# Shaping a nanobody against a response regulator receiver domain

The target is a response regulator receiver domain-containing protein from Oxalobacteraceae.

Target sequence: MPTSSPRVLVVDDDCDVADFLTEALGLHGIQACCAYGGAEALQLVREFRPDALLLDLAMLNIDGFDVASAVRATGEVPYLVALSSCNAPATRARTLAAGFNAHLAKPASIDTIVSTLRSRPLPA

Starting nanobody: QVQLVESGGGLVQAEGSLRLSCLVSGDVSSLYSLGWYRQAPGKQREFVARISLSGTLTYADSVRGRFTISKDNSKKTLYLQMGSLQPEDTAVYYCRLSAVGSYWGQGTQVTVSS

Computed backbone of the complex, before any changes:
């Protein structure tokens, strides 16, 4: 029986933002955990097995595009939501080309983030 | 527009106490977390303390047991009660509001004389 509550991995190297988002999602009934960088995110994708990633694009070392590429290379298809401080059309185009399913500009409201995660197609 | 204004800094003797305040004003979302950071001369900004969205308190190891973070929602004010101050606590202290994005105050100087 599928749950109404998606499993979300929040990825942001800004620990305060990552912790805030994880907690805010929980208040909206969404099970979430967080990773504070790309390397930790890739480890937690295997361990937590998220239905979706809420993924900051601008991280040091392993950025959001690197994480998306690595996740897609495994053949798994979690829903990838990009979270970016840049709303330029070129950035949106790049996220779509990289296989992200949605692009949200910071500061998006928590209601918008929740709506985006809950609107994901349910494949199985 | 969010504004954060710190106050309460100053010069204090070692082993003394200070209470910092941060007034939060402007168009603030209903959900956010609040915290304190500090930056000593020649060092990078470092975490001091935070109140999470649910009210969980977190402290840096260097200040645990000496500093207490709290807030007064009716006054929209974040506090940092600093006790047993040492010269190593000398820094500019910054208030931070974190939501999907983040805001910083201008900082208030704390100087602890030996």
């Amino acid at each position: 029986m599928p749950t109404s509550s998606p499993r979300v991995l929040v990825v942001d190297d800004d620990c305060d933002v990552a912790d805030f988002l994880t907690e805010a999602l929980g208040l909206h009934g969404i099970q979430a955990c967080c990773a504070y960088g790309g390397a930790e995110a890739l480890q937690l994708v295997r361990e937590f097995r998220p239905d979706a990633l809420l993924l900051d694009l601008a991280m040091l070392n392993i950025d959001g595009f690197d994480v998306a590429s690595a996740v897609r290379a495994t053949g798994e298809v979690p829903y990838l939501v990009a979270l970016s401080s840049c709303n330029a059309p070129a950035t949106r185009a790049r996220t779509l080309a990289a296989g992200f399913n949605a692009h949200l500009a910071k500061p998006a409201s928590i209601d918008t983030i929740v709506s985006t995660l809950r609107s994901r197609p349910l494949p199985a | 527009q969010v504004q954060l204004v710190e106050s309460g800094g100053g010069l204090v003797q070692a082993e003394g106490s200070l209470r910092l305040s941060c007034l939060v004003s402007g168009d603030v979302s209903s959900l956010y977390s609040l915290g304190w950071y500090r930056q000593a001369p020649g060092k990078q900004r470092e975490f001091v303390a935070r109140i999470s969205l649910s009210g969980t308190l977190t402290y840096a190891d260097s200040v645990r047991g000496r500093f207490t973070i709290s807030k007064d929602n009716s006054k929209k004010t974040l506090y940092l009660q600093m006790g047993s101050l040492q010269p190593e606590d000398t820094a500019v202290y910054y208030c931070r509001l974190s939501a999907v994005g983040s805001y910083w105050g201008q900082g208030t100087q704390v100087t602890v004389s030996s």

The site is largely helical. It includes the target's acidic D14, D16, D19 and E23, its hydrophobic V17, F20, L21, A24 and L27, and a loop carrying K106, P107 and A108. Numbering is sequential along each chain and follows no antibody scheme.

All structures and outcomes here are computed, and none has been measured. Each mutant is made from the working design, the best so far, and compared with it. Mutations are always in the binder and carry forward only where stated.

## 1. V100->T

V100 in CDR3 rests against target P107, A108 and I113. With threonine here the score is essentially unchanged, so valine stays.

T100 touches target L21, A108 and I113 and hydrogen bonds to the A108 backbone. That bond may only repay the cost of taking a hydroxyl out of water.

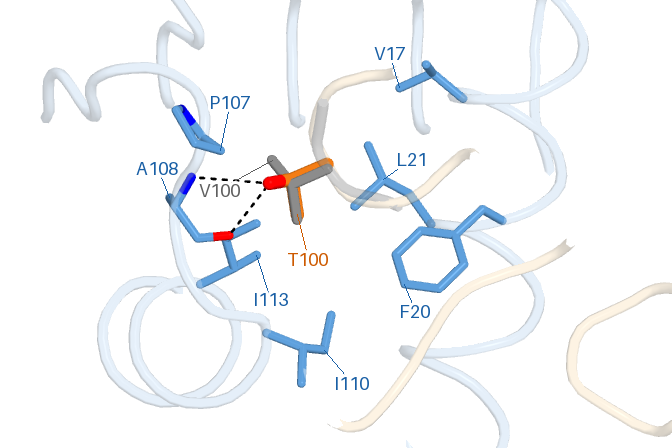
V100->T near target L21, P107, A108 and I113, with the old side chain gray, the new one orange and target residues blue. Dashes in these pictures mark polar contacts in a single prediction; the discussion ignores those that don't recur across predictions.

## 2. Y32->A, R50->G, S52->Y, G101->S

In CDR2, R50 forms salt bridges with target D16 and D19, and S52 hydrogen bonds to target E23. Y32 and G101 only graze target F20 and P107, respectively.

The mutant scores far below the working design, and no reliable binding pose emerges. Losing the arginine's charge pairing is a plausible cause, though the four mutations cannot be separated.

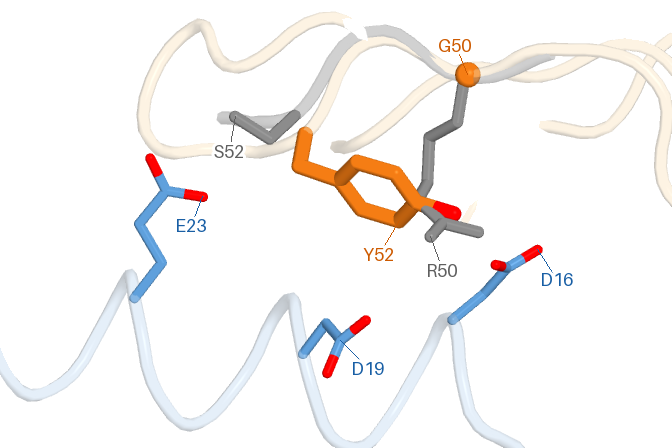
S52->Y and R50->G laid onto the earlier pose, beside target D16, D19 and E23.

## 3. L31->E, S54->L

L31 in CDR1 lies against target F20, while S54 in CDR2 hydrogen bonds to target E23. The pair is predicted to improve binding, and both mutations enter the working design.

E31 still contacts F20 and adds a hydrogen bond to target H28. L54 keeps a backbone hydrogen bond to E23 and packs against target E23 and L27, although framework Y37 stops packing against target D16. Either the new polar bond or the added hydrophobic cover could explain the gain.

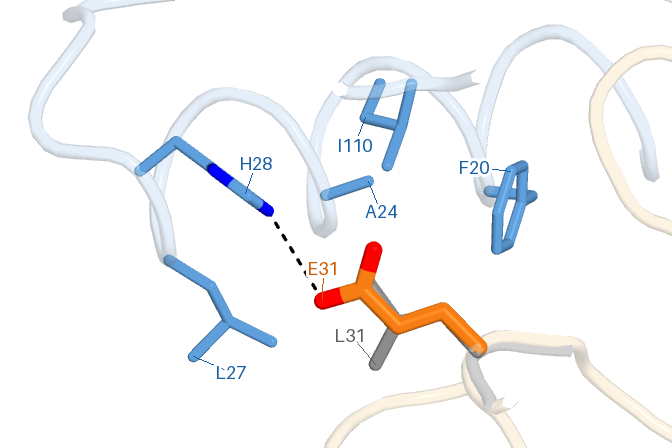
L31->E among target F20, A24, L27, H28 and I110.

## 4. S33->M, L53->Y, L54->I, R96->N

L53 nestles among target F20, E23, A24 and L27, with L54 alongside on E23 and L27. R96 in CDR3 pairs with target D14 and D16, and S33 in CDR1 skims target D16 and F20.

By the score this mutant is greatly inferior, and it cannot be placed with confidence. Asparagine removes a complementary charge, and tyrosine may be too bulky for the leucine's place.

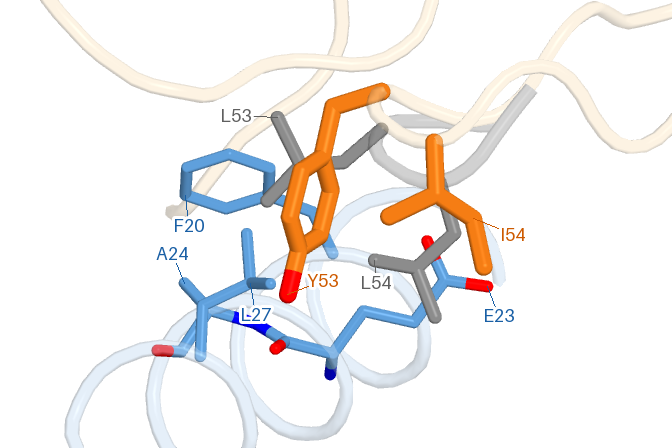
L53->Y and L54->I overlaid on the earlier pose, with target F20, E23, A24 and L27.

## 5. Y32->H, R50->S

Y32 brushes target F20, and R50 holds a salt bridge to target D16. Predicted binding is far worse, with no dependable pose.

Both mutants lacking R50 fare badly, suggesting that the acidic surface needs this positive charge. Both also alter Y32, so the inference is tentative.

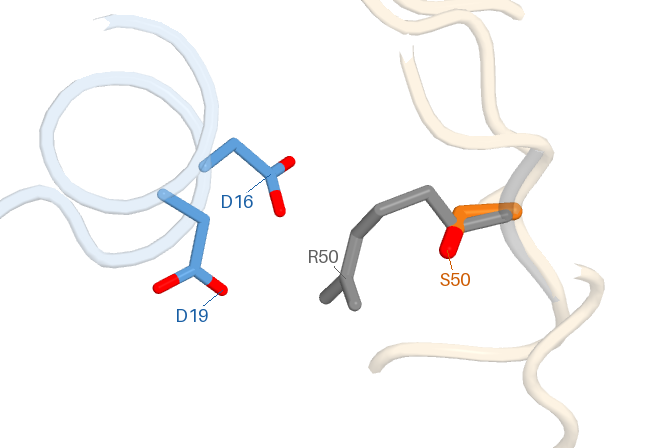
R50->S placed on the earlier pose, facing target D16 and D19.

## 6. R96->M, S98->T

R96 forms salt bridges with target D14 and D16, and its CDR3 neighbor S98 leans on D16. Together the mutations are expected to reduce affinity.

M96 still touches D16, T98 spreads over target D16, V17 and F20, and binder S102 gains a hydrogen bond to D14. These additions apparently cannot replace the salt bridges, which neutral methionine is unable to make.

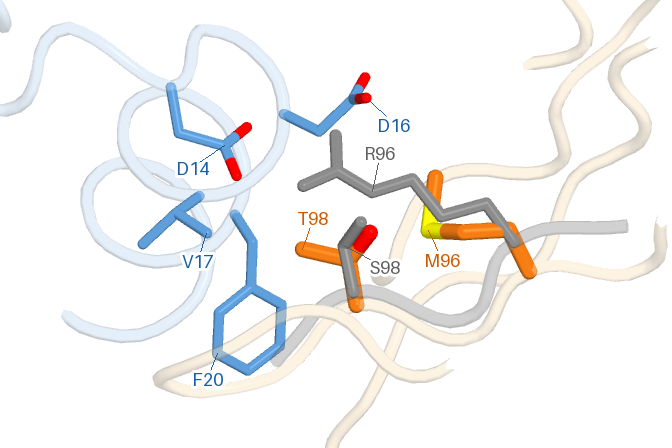
S98->T and R96->M beside target D14, D16, V17 and F20.

## 7. L53->R

L53 contacts target F20, E23, A24 and L27 and makes a backbone hydrogen bond to E23. This single mutation scores far below the working design and leaves the pose uncertain.

Here the loss belongs to one position. Although the site is acidic, this patch is mostly nonpolar and probably cannot accommodate a long, charged side chain.

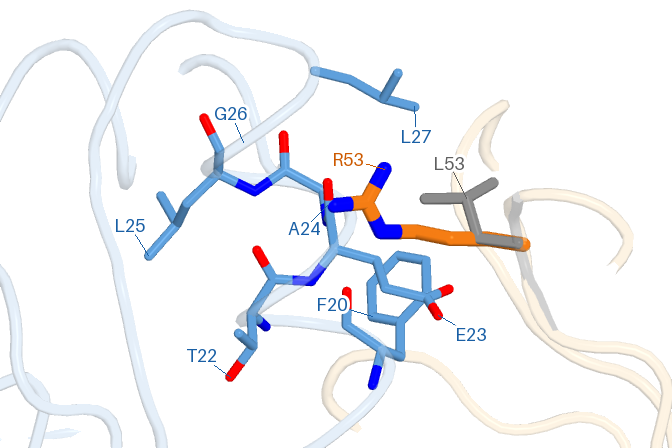
L53->R superimposed on the earlier pose, near target F20, E23, A24 and L27.

## 8. S102->L

S102 in CDR3 scarcely reaches target D14 and V17. Leucine is predicted to impair binding.

L102 does pack against V17, so the contacts alone do not explain the decline. A greasy side chain may be unwelcome at this partly acidic edge.

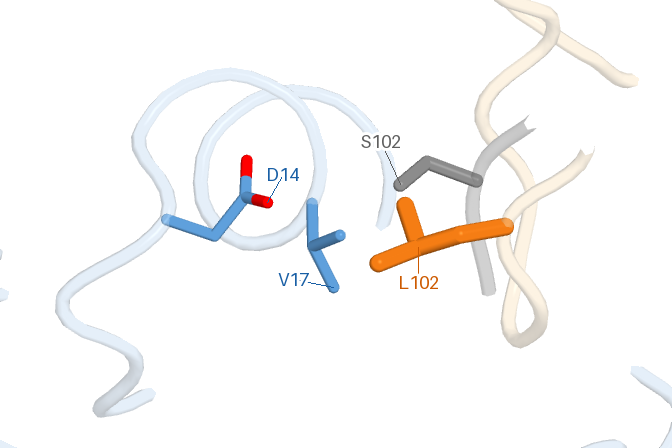
S102->L next to target D14 and V17.

## 9. S33->T, R96->K, S98->E, V100->P

S33 grazes target D16 and F20, R96 pairs with target D14 and D16, and S98 touches D16. In the working design, V100 meets target L83, A108 and I113. The combination is predicted to bind far worse.

K96 preserves the salt bridges and T33 remains marginal. P100 contacts target F20 and the stretch from P107 to I110, while binder E31 and A99 lose F20. E98 lies against target D16, V17 and F20. Repulsion from D16 and disturbed packing around F20 are both possible causes.

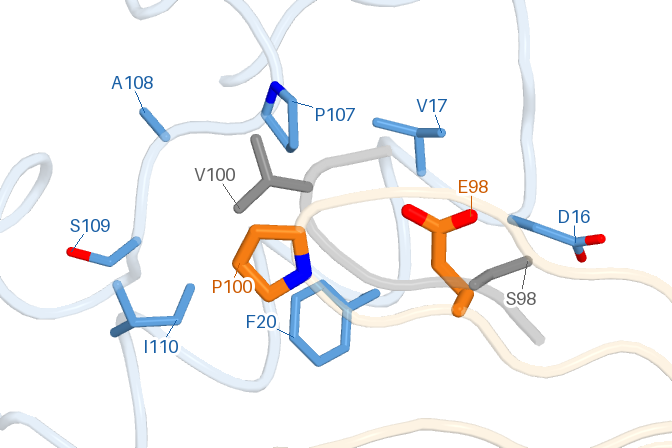
V100->P and S98->E with target D16, V17, F20 and P107 through I110.

## 10. S33->Y, A99->S

S33 has only glancing contact with target D16 and F20, while A99 in CDR3 sits on F20. The mutant scores about level with the working design and is not kept.

Y33 packs against target D19, F20 and E23, hydrogen bonding to E23 and the D19 backbone, and S99 retains F20. Binder Y37 and R50 gain packing as S98 loses it. A richer set of contacts need not raise the score.

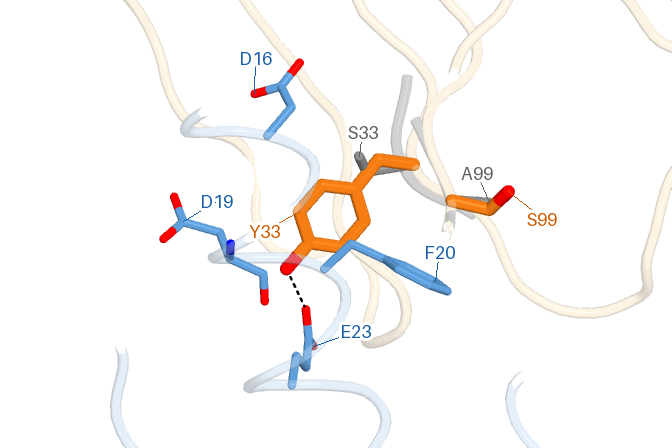
S33->Y and A99->S near target D16, D19, F20 and E23.

## 11. G101->I

G101 in CDR3 has no consistent contact with the target. Isoleucine is expected to enhance affinity and joins the working design.

I101 packs against target K106 and P107, and binder V100 shifts from target A108 and I113 to K106. The likely benefit is that a side chain now covers the proline ring and the lysine's hydrocarbon stem, which glycine cannot do.

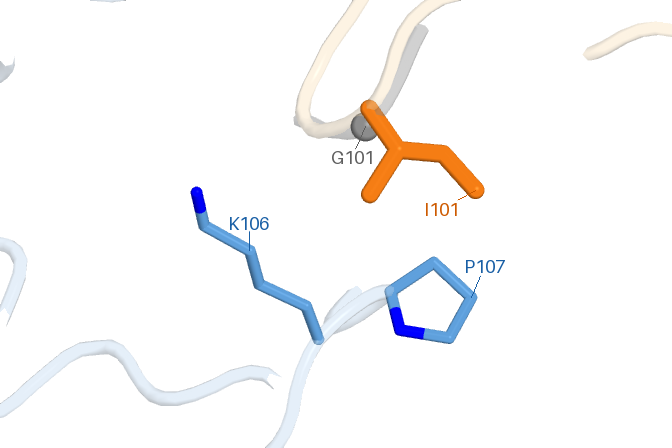
G101->I beside target K106 and P107.

## 12. A99->N

A99 rests on target F20. Predicted binding hardly changes, and the working design keeps alanine.

N99 also contacts F20, and binder S102 gains a hydrogen bond to target D14. Together with the earlier serine, this suggests that position 99 tolerates small polar residues.

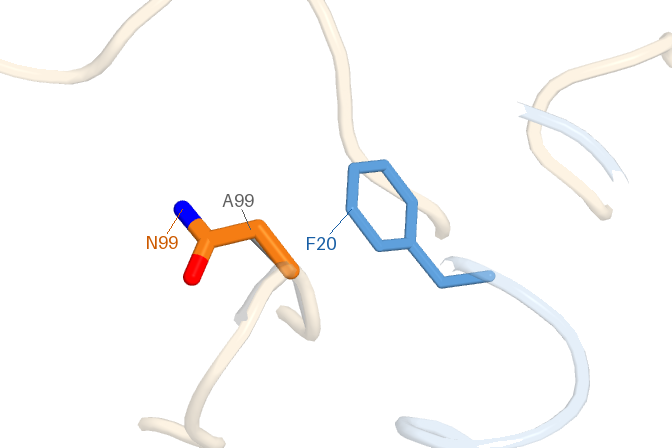
A99->N against target F20.

## 13. E31->L, S33->Y, S52->D, L54->S

E31 contacts target F20 and H28, and S33 skims F20. S52 hydrogen bonds to target E23, while L54 covers target E23 and L27. The score stays about the same, so nothing carries forward.

L31 packs against F20 and L27, S54 keeps only the backbone bond to E23, and D52 puts a like charge near E23. Hydrogen bonds from Y33 to target D19 and E23, and from binder S98 to target D16, may offset these apparent costs.

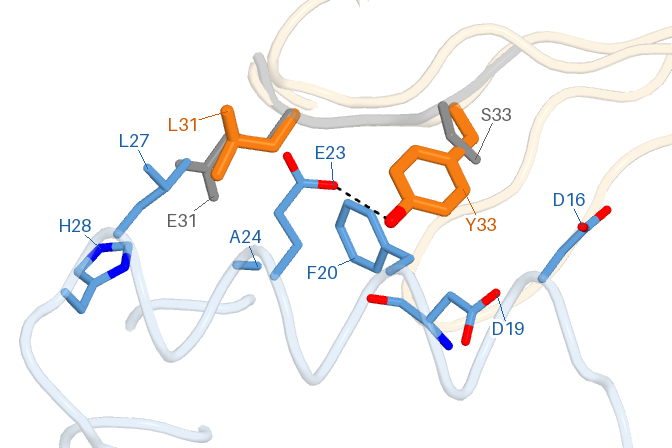
E31->L and S33->Y among target D19, F20, E23, L27 and H28.

## 14. S33->R, S52->G, L53->M, L54->V

S33 lightly touches target F20. S52, L53 and L54 all hydrogen bond to target E23, the leucines through backbone bonds, and both leucines contact target L27. This set is predicted to impair binding severely.

R33 gains salt bridges to target D16 and E23, M53 keeps the leucine's packing partners, and V54 still reaches L27. However, the CDR2 hydrogen bonds to E23 vanish, as does the bond from binder Y37 to D16. Their loss probably outweighs the new charge pairs.

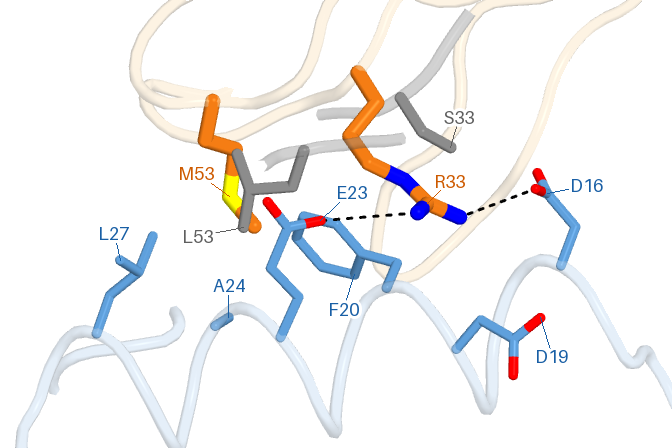
L53->M and S33->R with target D16, D19, F20, E23, A24 and L27.

## 15. E31->G, Y32->S, R96->Y, S98->N

E31 engages target F20 and H28, and Y32 grazes F20. R96 bridges to target D14 and D16, with S98 also on D16. The mutant is far inferior by the score, and its pose is unresolved.

Again a decline accompanies loss of the positive charge at 96, although trimming the CDR1 side chains may contribute.

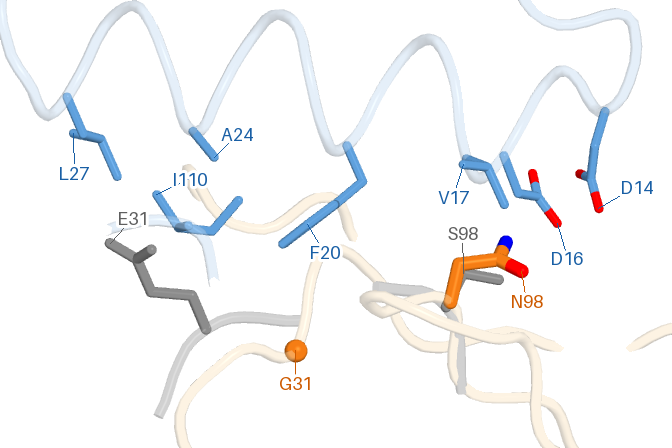
E31->G and S98->N mapped onto the earlier pose, near target D16, V17, F20 and L27.

## 16. S29->A, E31->L, L54->S, I101->L

S29 in CDR1 makes no stable contact. E31 meets target F20 and H28, L54 covers target E23 and L27, and I101 lies on target K106 and P107. The result scores below the working design.

A29 stays clear of the target and L101 keeps the loop contacts. L31 lacks the H28 bond, and S54 trades packing for a hydrogen bond to E23. Undoing mutant 3, this time without Y33, plausibly explains the drop.

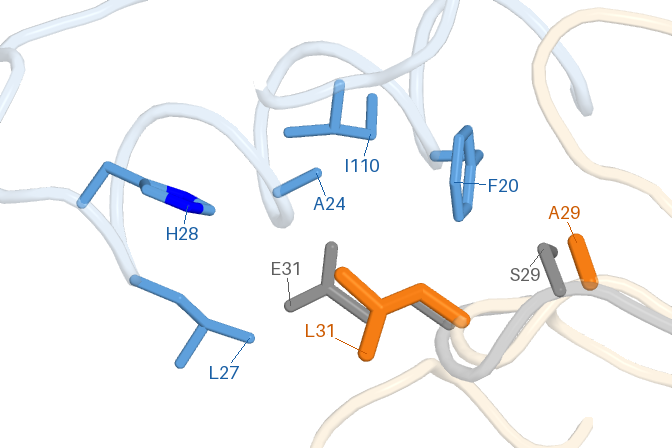
E31->L and S29->A with target F20, A24, L27, H28 and I110.

## 17. S33->L, R96->K, A99->N, I101->P

S33 brushes target F20, A99 rests on it, R96 pairs with target D14 and D16, and I101 covers target K106 and P107. The mutant is predicted to bind better, and all four mutations pass into the working design.

L33 now packs against D16 and F20, while K96, N99 and P101 preserve their predecessors' contacts. Binder R50 adds packing against target D19, and V100 gains target L21 and a backbone-to-backbone hydrogen bond with target A108. Leucine may fill a gap and proline may steady CDR3, but neither effect is isolated.

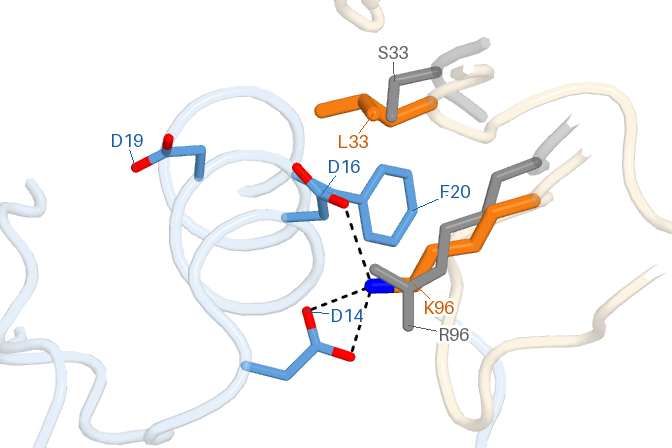
R96->K and S33->L facing target D14, D16, D19 and F20.

## 18. Y32->F, S102->N

Y32 only just reaches target F20, and S102 is equally marginal at target D14 and V17. These mutations are expected to reduce affinity.

F32 remains peripheral, while N102 hydrogen bonds to D14 and packs against V17. The contacts offer no clear reason for the loss.

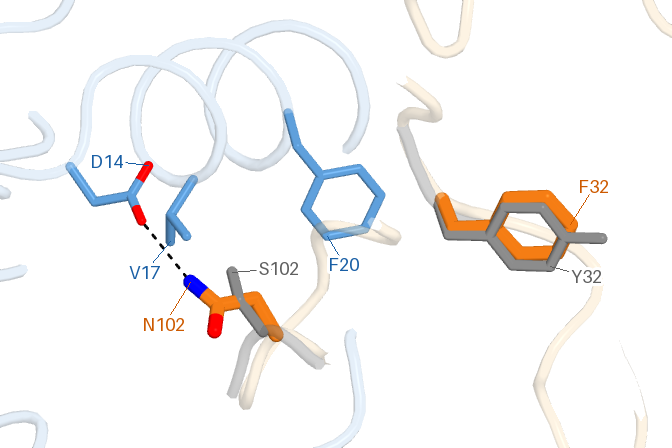
S102->N and Y32->F near target D14, V17 and F20.

## 19. Y32->H, S102->P

Again Y32 skims target F20, and S102 skims target D14 and V17. The score is comparable, and the working design stands.

H32 makes little contact, and P102 packs against V17. Since histidine at 32 is tolerated here, R50->S becomes the likelier cause of the large loss in mutant 5.

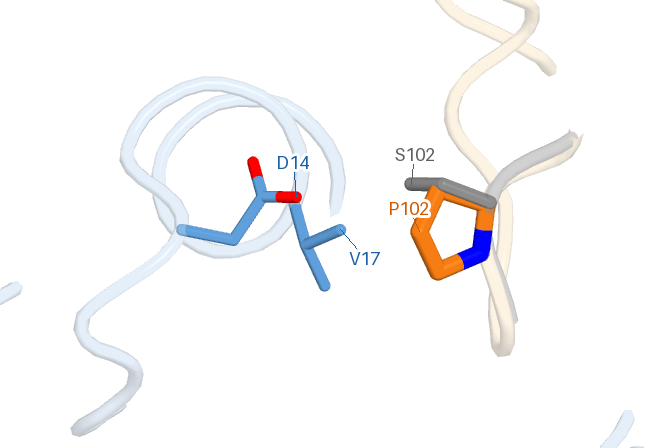
S102->P beside target D14 and V17.

## The final design and what the target favors

Mutant 17 is the best overall, scoring far above the start with a confidently predicted interface. It carries L31->E, S33->L, S54->L, R96->K, A99->N and G101->P, the last by way of isoleucine.

Final sequence: QVQLVESGGGLVQAEGSLRLSCLVSGDVSSEYLLGWYRQAPGKQREFVARISLLGTLTYADSVRGRFTISKDNSKKTLYLQMGSLQPEDTAVYYCKLSNVPSYWGQGTQVTVSS

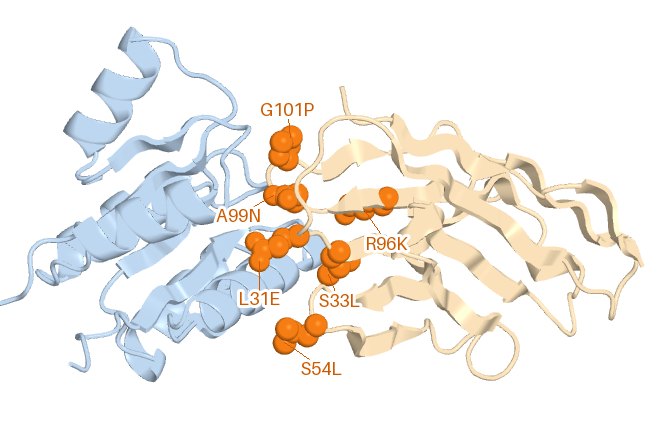
The final complex, with the target pale blue, the binder pale orange and side chains that differ from the start as orange spheres.

The predictions favor positive charges opposite the target's aspartates: arginine at binder position 50 for D16 and D19, and lysine or arginine at 96 for D14 and D16. They also favor leucine at 53 on the patch formed by target F20, A24 and L27, supported by hydrogen bonds from CDR2 to target E23 and from binder Y37 to target D16.

Around this core, the best-scoring design has glutamate at 31, leucines at 33 and 54, modest side chains at 98 to 100, and proline at 101 against the target's K106 and P107, where isoleucine also helps.

The predictions argue against arginine at 53 and leucine at 102. From combined mutations, they also caution against neutralizing 50 or 96, placing an acid at 98, or giving up the CDR2 bonds to target E23. Added contacts are favored only when the core charge pairs, hydrogen bonds and hydrophobic packing survive.